# Shaping a nanobody against a GLPGLI family protein

The target is a GLPGLI family protein, or possibly one domain of it: MKKQIPFLLFLVFIQFQSLQAQQETAQQVLEKAIAYHDPNGNWGGLKTTFKVTMTTPERPERVSTIQVDFPKQVFNLTVKQAENTSHFKITNDGCDITLNGSAEFSEEDKEKMRLTCERGNFMKDYYTYLYGLPMKLNDPGTQLNPKVQKKTFKGKEYLVLNVTYDAEVGTDEWYFYFDPSTYAMEVYQFYHDESKNDGEYILLEGIEEINGIKMPKTRAWYVNKDNKYLGTDTLDKI

Its binding site combines an aromatic patch with several arginines on neighboring helices, strands and loops.

The binder starts as this nanobody: QVQLQESGGGLVQPGGSLRLSCAASGTDIGLIDMGWYRQAPGKERELVASIYPINRTEYAESVEGRFTISRDNVKNTLYLQMNSLKPEDTAMYYCRDDETYSWGQGTQVTVSS

Structure prediction before any mutation:
Amino acid sequence: MKKQIPFLLFLVFIQFQSLQAQQETAQQVLEKAIAYHDPNGNWGGLKTTFKVTMTTPERPERVSTIQVDFPKQVFNLTVKQAENTSHFKITNDGCDITLNGSAEFSEEDKEKMRLTCERGNFMKDYYTYLYGLPMKLNDPGTQLNPKVQKKTFKGKEYLVLNVTYDAEVGTDEWYFYFDPSTYAMEVYQFYHDESKNDGEYILLEGIEEINGIKMPKTRAWYVNKDNKYLGTDTLDKI
Amino acid sequence: QVQLQESGGGLVQPGGSLRLSCAASGTDIGLIDMGWYRQAPGKERELVASIYPINRTEYAESVEGRFTISRDNVKNTLYLQMNSLKPEDTAMYYCRDDETYSWGQGTQVTVSS
């Protein structure tokens, strides 16, 4: 005659589990996004070359060629700018810089063109971070907010992850927007001080598939506060 | 054609603060490398601070922790917040578009009692 209490408790447990199953954690969303972009887990061992062409309304385009070999921890950047070609090679042993094919360049040219290992390392971090998203969100020092937001942005609904970093890594507040059915990353946005609505959002369109990784082909940059268009980076393999 | 105009320099006591501005026109500065440089009398021009896209920053060792570079892409303006100023910070300060190598005209900072 005590069967009703077990049945009621069983229904309550089912309902609690059903409610929890309707809410994805931020980590679950990230894992699905990484599975969309890097289904074979190839990012950590990536060895490839790709080209990034930056176009802006008022400037000639800038062409950068990036070569990575993550197993050997080798990064190469070639930048063509006006009549000059600079090359930065960053390894565990240091860095090597050439200007127009020569490792010997004047102190004046070094200062003028910022031909330093410090700049080379910043450029390595820049390209490996932005072009490694969302996989880079698993890096040490990343603080993933466990709450998944659902936001309408530019007429589309997204799953949105909020990310901050340990102070030694970065101070900006980041938001990553994922298609709720495919988990493709379609927008990322950052704020320097969110209360001022400063910072930029980046619209991601198209896919360039590099070593089985689905990378956004174009990155169009806009100012958060007034939607001012700043320019577009276009990714091409080879 | 890039045009850069610095302002905000002046005379300040040791330990004081100044905020330099560099208004840019003829181009947007939000996706390019920008820098603040300075030149003291009889010395070569030196890098003080750099800012890259996504506000990645680099500082000269002599100013790290005291100076902060930033930019406002709505106003198309680069800033240098200078705190805890020392007599050694006395110099002409220039902003530069680090992609075209275009300089502003400079603004004088003098730290003296």
């Amino acid at each position: 005659m005590k069967k009703q209490i077990p049945f009621l408790l069983f229904l309550v447990f089912i309902q609690f589990q059903s409610l929890q199953a309707q809410q994805e954690t931020a980590q679950q969303v990230l894992e699905k996004a990484i599975a969309y972009h890097d289904p074979n887990g190839n990012w950590g061992g990536l060895k490839t070359t790709f080209k990034v062409t930056m176009t802006t309304p008022e400037r000639p385009e800038r062409v950068s060629t990036i070569q990575v070999d993550f197993p050997k921890q080798v990064f190469n950047l070639t930048v063509k700018q006006a009549e000059n070609t600079s090359h930065f090679k960053i390894t565990n042993d240091g860095c090597d810089i050439t200007l127009n094919g020569s490792a010997e360049f004047s102190e004046e040219d070094k200062e003028k063109m910022r031909l330093t290992c410090e700049r080379g390392n910043f450029m390595k971090d820049y390209y490996t971070y932005l072009y490694g998203l969302p996989m880079k969100l698993n890096d040490p020092g990343t603080q993933l907010n466990p709450k998944v937001q659902k936001k309408t942005f530019k007429g589309k609904e997204y799953l949105v992850l909020n990310v901050t970093y340990d102070a030694e890594v970065g101070t900006d507040e980041w938001y990553f927007y994922f298609d709720p059915s495919t988990y493709a990353m379609e927008v990322y946005q950052f704020y320097h001080d969110e209360s001022k609505n400063d910072g930029e959002y980046i619209l991601l369109e198209g896919i360039e598939e590099i070593n089985g990784i689905k990378m956004p082909k174009t990155r169009a940059w806009y100012v958060n506060k007034d939607n001012k268009y700043l320019g577009t980076d276009t990714l091409d393999k080879i | 054609q890039v045009q850069l105009q610095e302002s905000g320099g002046g005379l300040v006591q040791p330990g004081g603060s100044l905020r330099l501005s560099c208004a840019a026109s003829g181009t947007d500065i939000g996706l390019i490398d920008m820098g603040w440089y300075r030149q003291a009398p009889g010395k070569e021009r030196e890098l003080v601070a750099s800012i890259y896209p996504i506000n990645r920053t680099e500082y000269a060792e002599s100013v790290e922790g005291r100076f902060t570079i930033s930019r406002d892409n709505v106003k198309n303006t680069l800033y240098l917040q200078m705190n805890s100023l020392k007599p050694e910070d006395t110099a002409m300060y220039y902003c530069r578009d680090d992609e075209t190598y275009s300089w502003g005209q400079g603004t004088q900072v003098t730290v003296s009692s």

All structures here are predictions, and every verdict on binding is computed from their interfaces rather than measured. Numbering is sequential along each chain, and residues belong to the binder unless marked as the target's. Each design modifies the reference, meaning the best design so far.

## D28S, Y52F, I54A and E99S

D28 and E99 form salt bridges with target K228 and R62, Y52 hydrogen-bonds to target R114, and I54 touches target Y126, W174, F190 and W221. Do these substitutions cost any binding?

Yes, predicted binding falls, so the reference stays. S28 and S99 bond to target R59, F52 loses the hydrogen bond, and A54 reaches only target F190. Lost hydrophobic packing is a plausible cause, though no substitution is isolated.

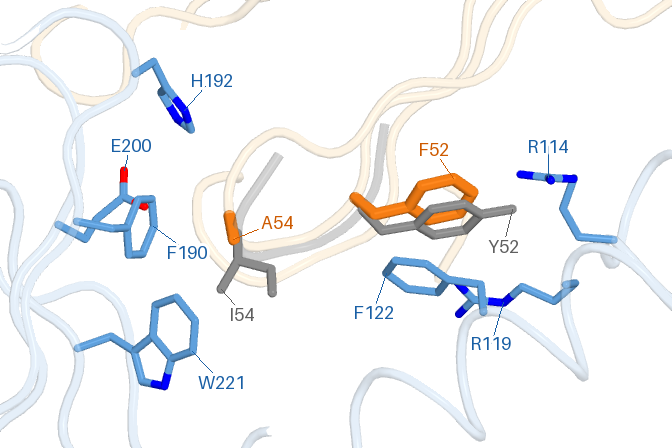
I54A and Y52F, with old side chains gray, new ones orange, and target residues including R114, F122 and F190 blue. Dashes in these pictures mark polar contacts in a single prediction; the text counts only contacts that most of the models share.

## D33Y and D98T

D33 in CDR1 pairs with target R119, and D98 in CDR3 with target R114. Does replacing both reduce binding?

Yes, sharply in the model, and the pair is dropped. Y33 finds no stable partner, while T98 merely rests against target R114. These arginines probably favor acidic partners.

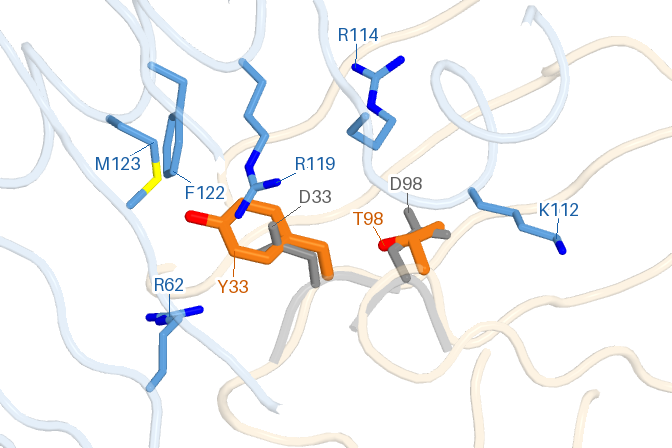
D33Y and D98T near target R114 and R119.

## I32F

I32 in CDR1 lies against target R59. After I32F, does the nanobody bind more or less avidly?

More avidly, the prediction suggests, and this becomes the reference. F32 keeps that contact and adds target M54 and T56, so the larger ring seems to fill available space.

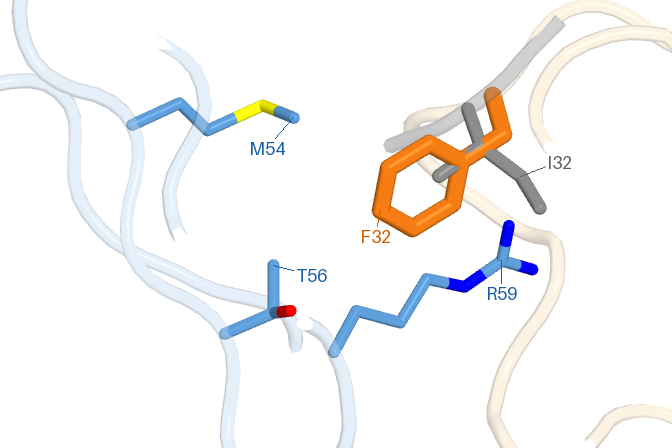
I32F beside target M54, T56 and R59.

## D33E and I54V

D33 pairs with target R119, while I54 in CDR2 touches target F190 and W221. Is binding increased, decreased or unchanged by these substitutions?

Essentially unchanged, as computed, so neither is kept. E33 retains the salt bridge, and V54 meets target Y126, W174, F190 and W221. Conserving charge and branched hydrophobic shape may explain the tolerance.

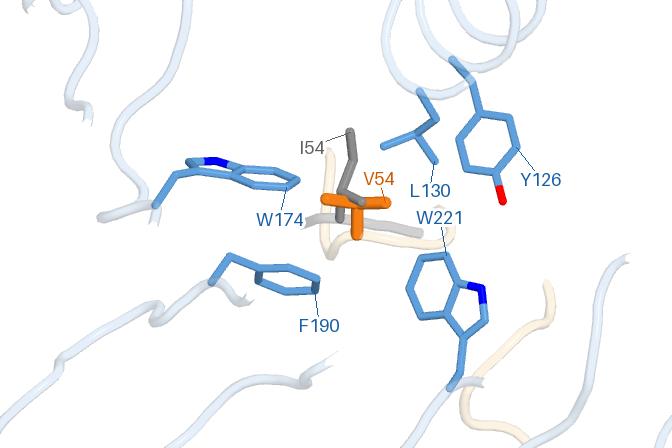
I54V among target Y126, W174, F190 and W221.

## L31F and E99D

L31 touches target W221, L230 and G231, and E99 engages target R62 and Q81. Would this variant outcompete the reference?

No, it is predicted to lose and is set aside. F31 adds target M54 and T56, and D99 adds a salt bridge to target R59. These gains do not explain the decline.

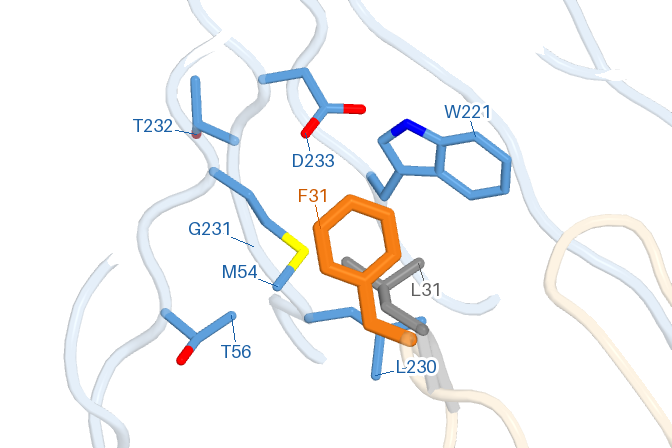
L31F near target M54, T56, W221 and L230.

## D28S and D33E

In CDR1, D28 pairs with target K228 and D33 with target R119. Is binding preserved in this variant?

Preserved and improved in the prediction, making this the reference. S28 gives up its salt bridge but keeps a backbone bond to target R59. The longer E33 reaches both target R114 and R119, which may help, although either substitution could be responsible.

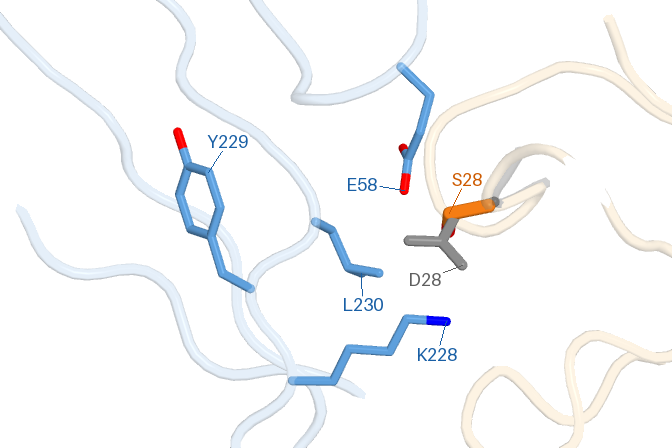
D28S near target E58 and K228.

## I29Y, P53R, R56F and E99S

I29 grazes target R59, and P53 touches target F122 and Y126. R56 and E99 pair with target D125 and R62. Do these substitutions cost any binding?

No, the design gains predicted binding, and all four enter the reference. Y29 lies against target E58 and R59, R53 pairs with target D233, F56 covers target F122, D125 and Y126, and S99 bonds to target R59 and Q81. Added aromatic packing and the new charge pair may outweigh the lost bridges, but the credit cannot be divided.

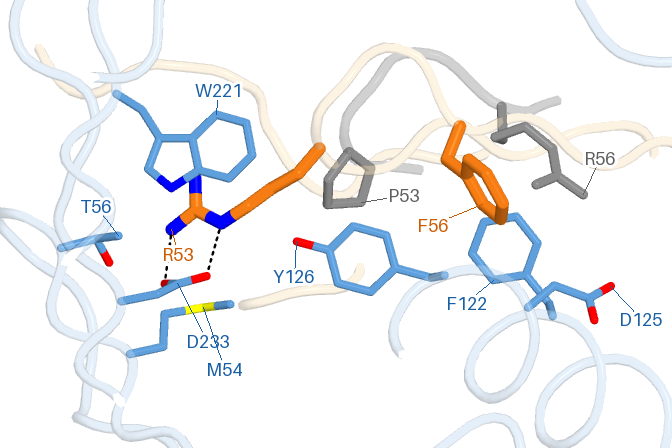
P53R and R56F near target F122, Y126 and D233.

## E33D, R53P, I54A and N55S

E33 bridges target R62 and R119, R53 pairs with target D233, I54 fills the aromatic patch, and N55 bonds to target D172. Does this set reduce binding?

Yes, modelled binding drops steeply, so the reference stands. The bridges to target R62 and D233 vanish, A54 retains only target W174 and W221, and S55 bonds to target H192 instead. Lost charge pairing and thinner packing may both contribute.

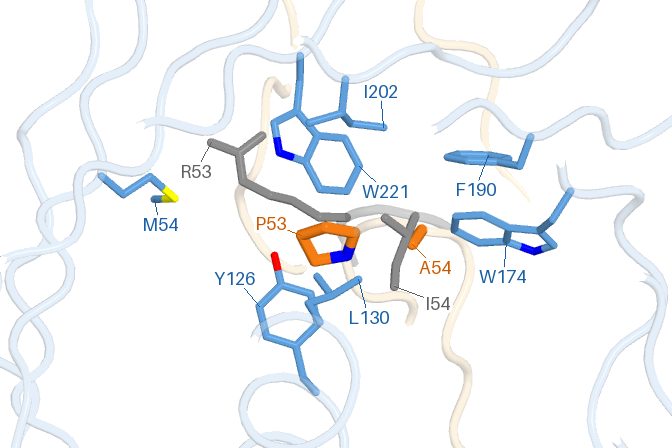
I54A and R53P near target Y126, W174 and W221.

## S28D and D97Y

S28 hydrogen-bonds to target E58, and D97 in CDR3 pairs with target R59. After these substitutions, does the nanobody bind more or less avidly?

Much less avidly, by prediction, and both are discarded. D28 regains target K228, but Y97 has no lasting contact. Losing the acid beside target R59 is a likely, though unisolated, cause.

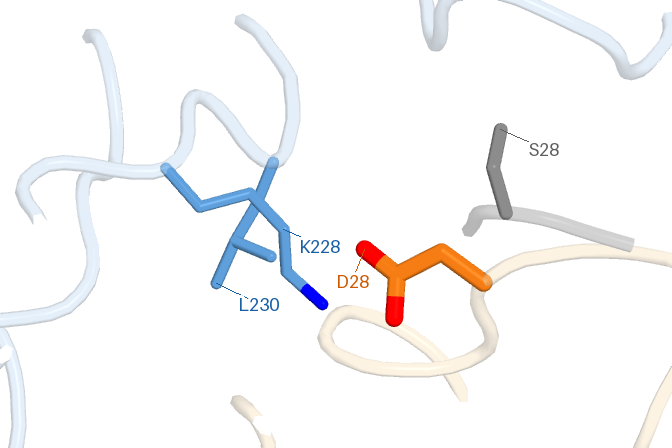
S28D near target K228 and L230, with the old binder overlaid on the new pose.

## F56L

F56 in CDR2 covers target F122, D125 and Y126. Does F56L leave binding increased, decreased or unchanged?

Greatly decreased in the model, so F56 stays. L56 keeps the aromatic neighbors but misses target D125, and salt bridges to target R119 disappear elsewhere. A broad ring may seat the loop better on this helix.

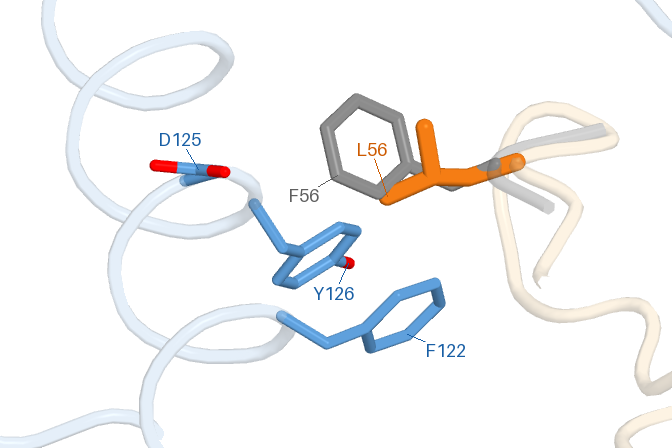
F56L against target F122, D125 and Y126.

## I54K, F56R, T57A and T100S

I54 and F56 contact the target's aromatics, T57 skims target F122, and T100 leans on target R59. Would this variant outcompete the reference?

No, it is expected to lose heavily and is not kept. K54 pairs with target D233 but abandons most of the aromatics, R56 misses target D125, A57 remains marginal, and S100 disengages. Placing charge in a hydrophobic pocket is one plausible penalty.

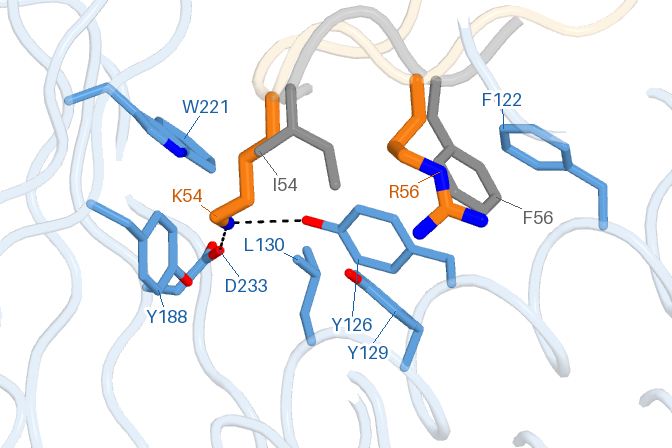
I54K and F56R near target F122, Y126, W221 and D233.

## S50P

S50 in CDR2 hydrogen-bonds to target R114. Is binding preserved with S50P?

No, predicted binding is greatly reduced, so serine remains. P50 touches that arginine without bonding to it, and nearby Y52 loses target R62 and Y126. Proline removes the hydroxyl and may also distort the backbone.

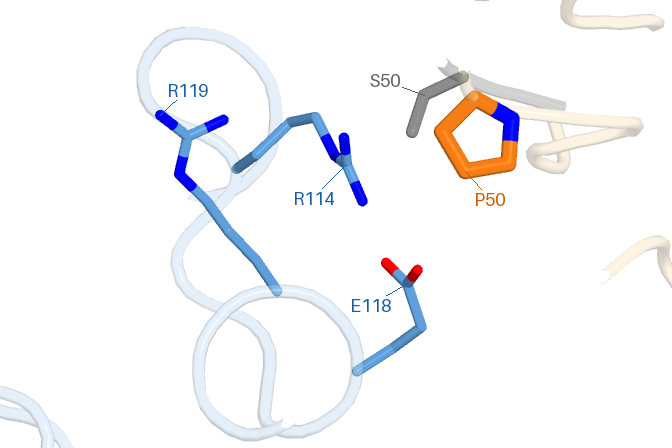
S50P near target R114, E118 and R119.

## I54L

I54 nestles among target Y126, Y129, L130, W174, F190 and W221. Does I54L cost any binding?

Yes, computed binding is weaker, and isoleucine stays. L54 gains target I202 but loses both tyrosines. With valine tolerated earlier alongside D33E, the pocket seems to prefer branching close to the backbone.

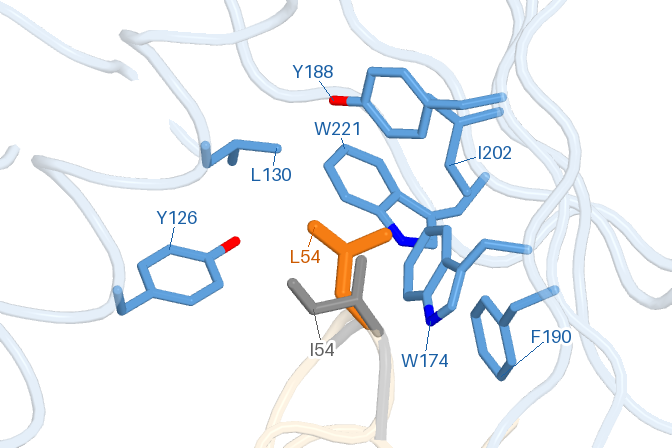
I54L among target Y126, W174, I202 and W221.

## Y52T

Y52 in CDR2 bonds to target R62 and touches target F122, M123 and Y126. Does Y52T reduce binding?

Yes, it lowers predicted binding, so tyrosine is retained. T52 keeps only target F122 and Y126. Threonine has a hydroxyl too, but apparently lacks the reach.

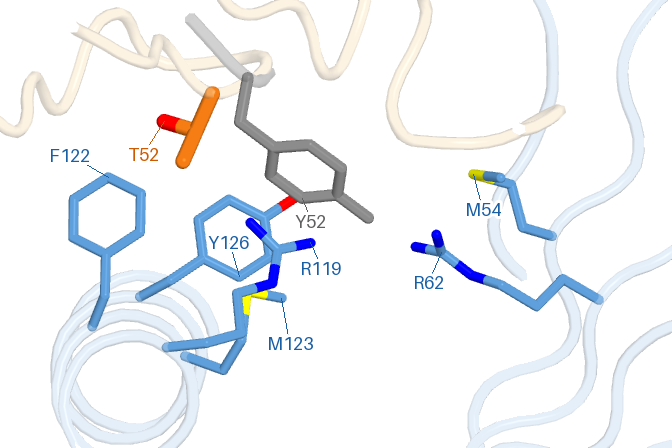
Y52T near target R62, F122, M123 and Y126.

## T27K, S28Q, E58W and Y101I

T27 and S28 bond to target E58. The binder's own E58 bridges target R114 and R119, and Y101 touches target K112 and M113. After these substitutions, is binding more or less avid?

Far less avid, the model suggests, and the reference holds. K27 and Q28 only brush the target, W58 rests on target E118, and I101 loses target M113. The missing salt bridges and hydrogen bonds probably contribute.

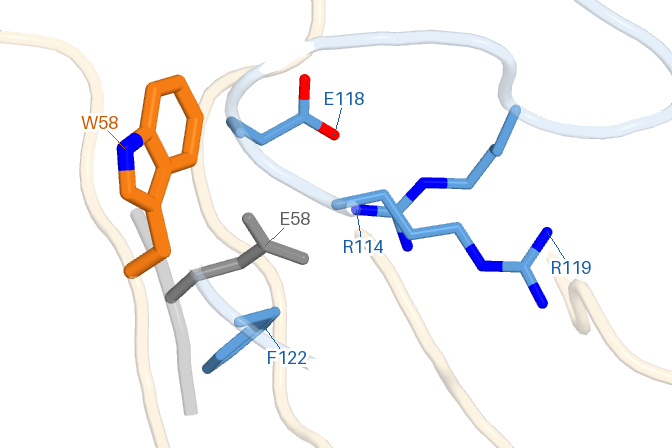
E58W near target R114, E118 and R119.

## What this target wants

The best design carries D28S, I29Y, I32F, D33E, P53R, R56F and E99S. Its interface is modelled with confidence, and it is predicted to bind far better than the start.

Its sequence is: QVQLQESGGGLVQPGGSLRLSCAASGTSYGLFEMGWYRQAPGKERELVASIYRINFTEYAESVEGRFTISRDNVKNTLYLQMNSLKPEDTAMYYCRDDSTYSWGQGTQVTVSS

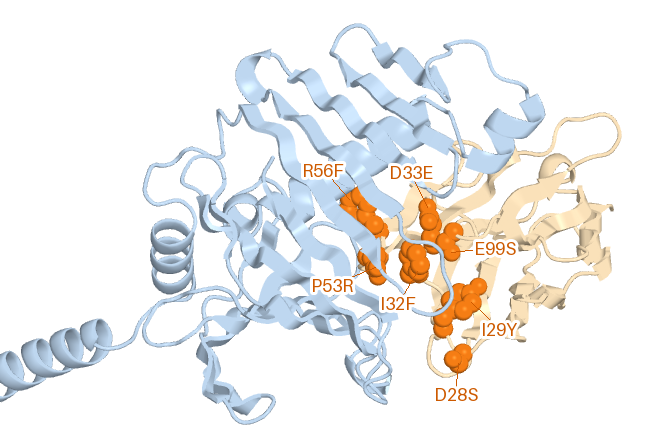
The final complex, with the target pale blue, the binder pale orange and the changed side chains as orange spheres.

The predictions favor isoleucine at binder position 54, in the aromatic pocket, with valine a possible alternative. They also favor rings: F32 against target M54 and T56, and Y52 and F56 along target F122 and Y126.

Around this core, they favor acids at binder positions 33, 58, 97 and 98, facing target R59, R62, R114 and R119, plus a small hydrogen-bonding residue at 50. Support for those acids, and for S28, Y29, R53 and S99, comes only from combined substitutions.

The predictions argue against shrinking position 54 to alanine or charging it, removing the rings at 52 or 56, placing proline at 50, and trading the arginine-facing acids for bulky neutral side chains.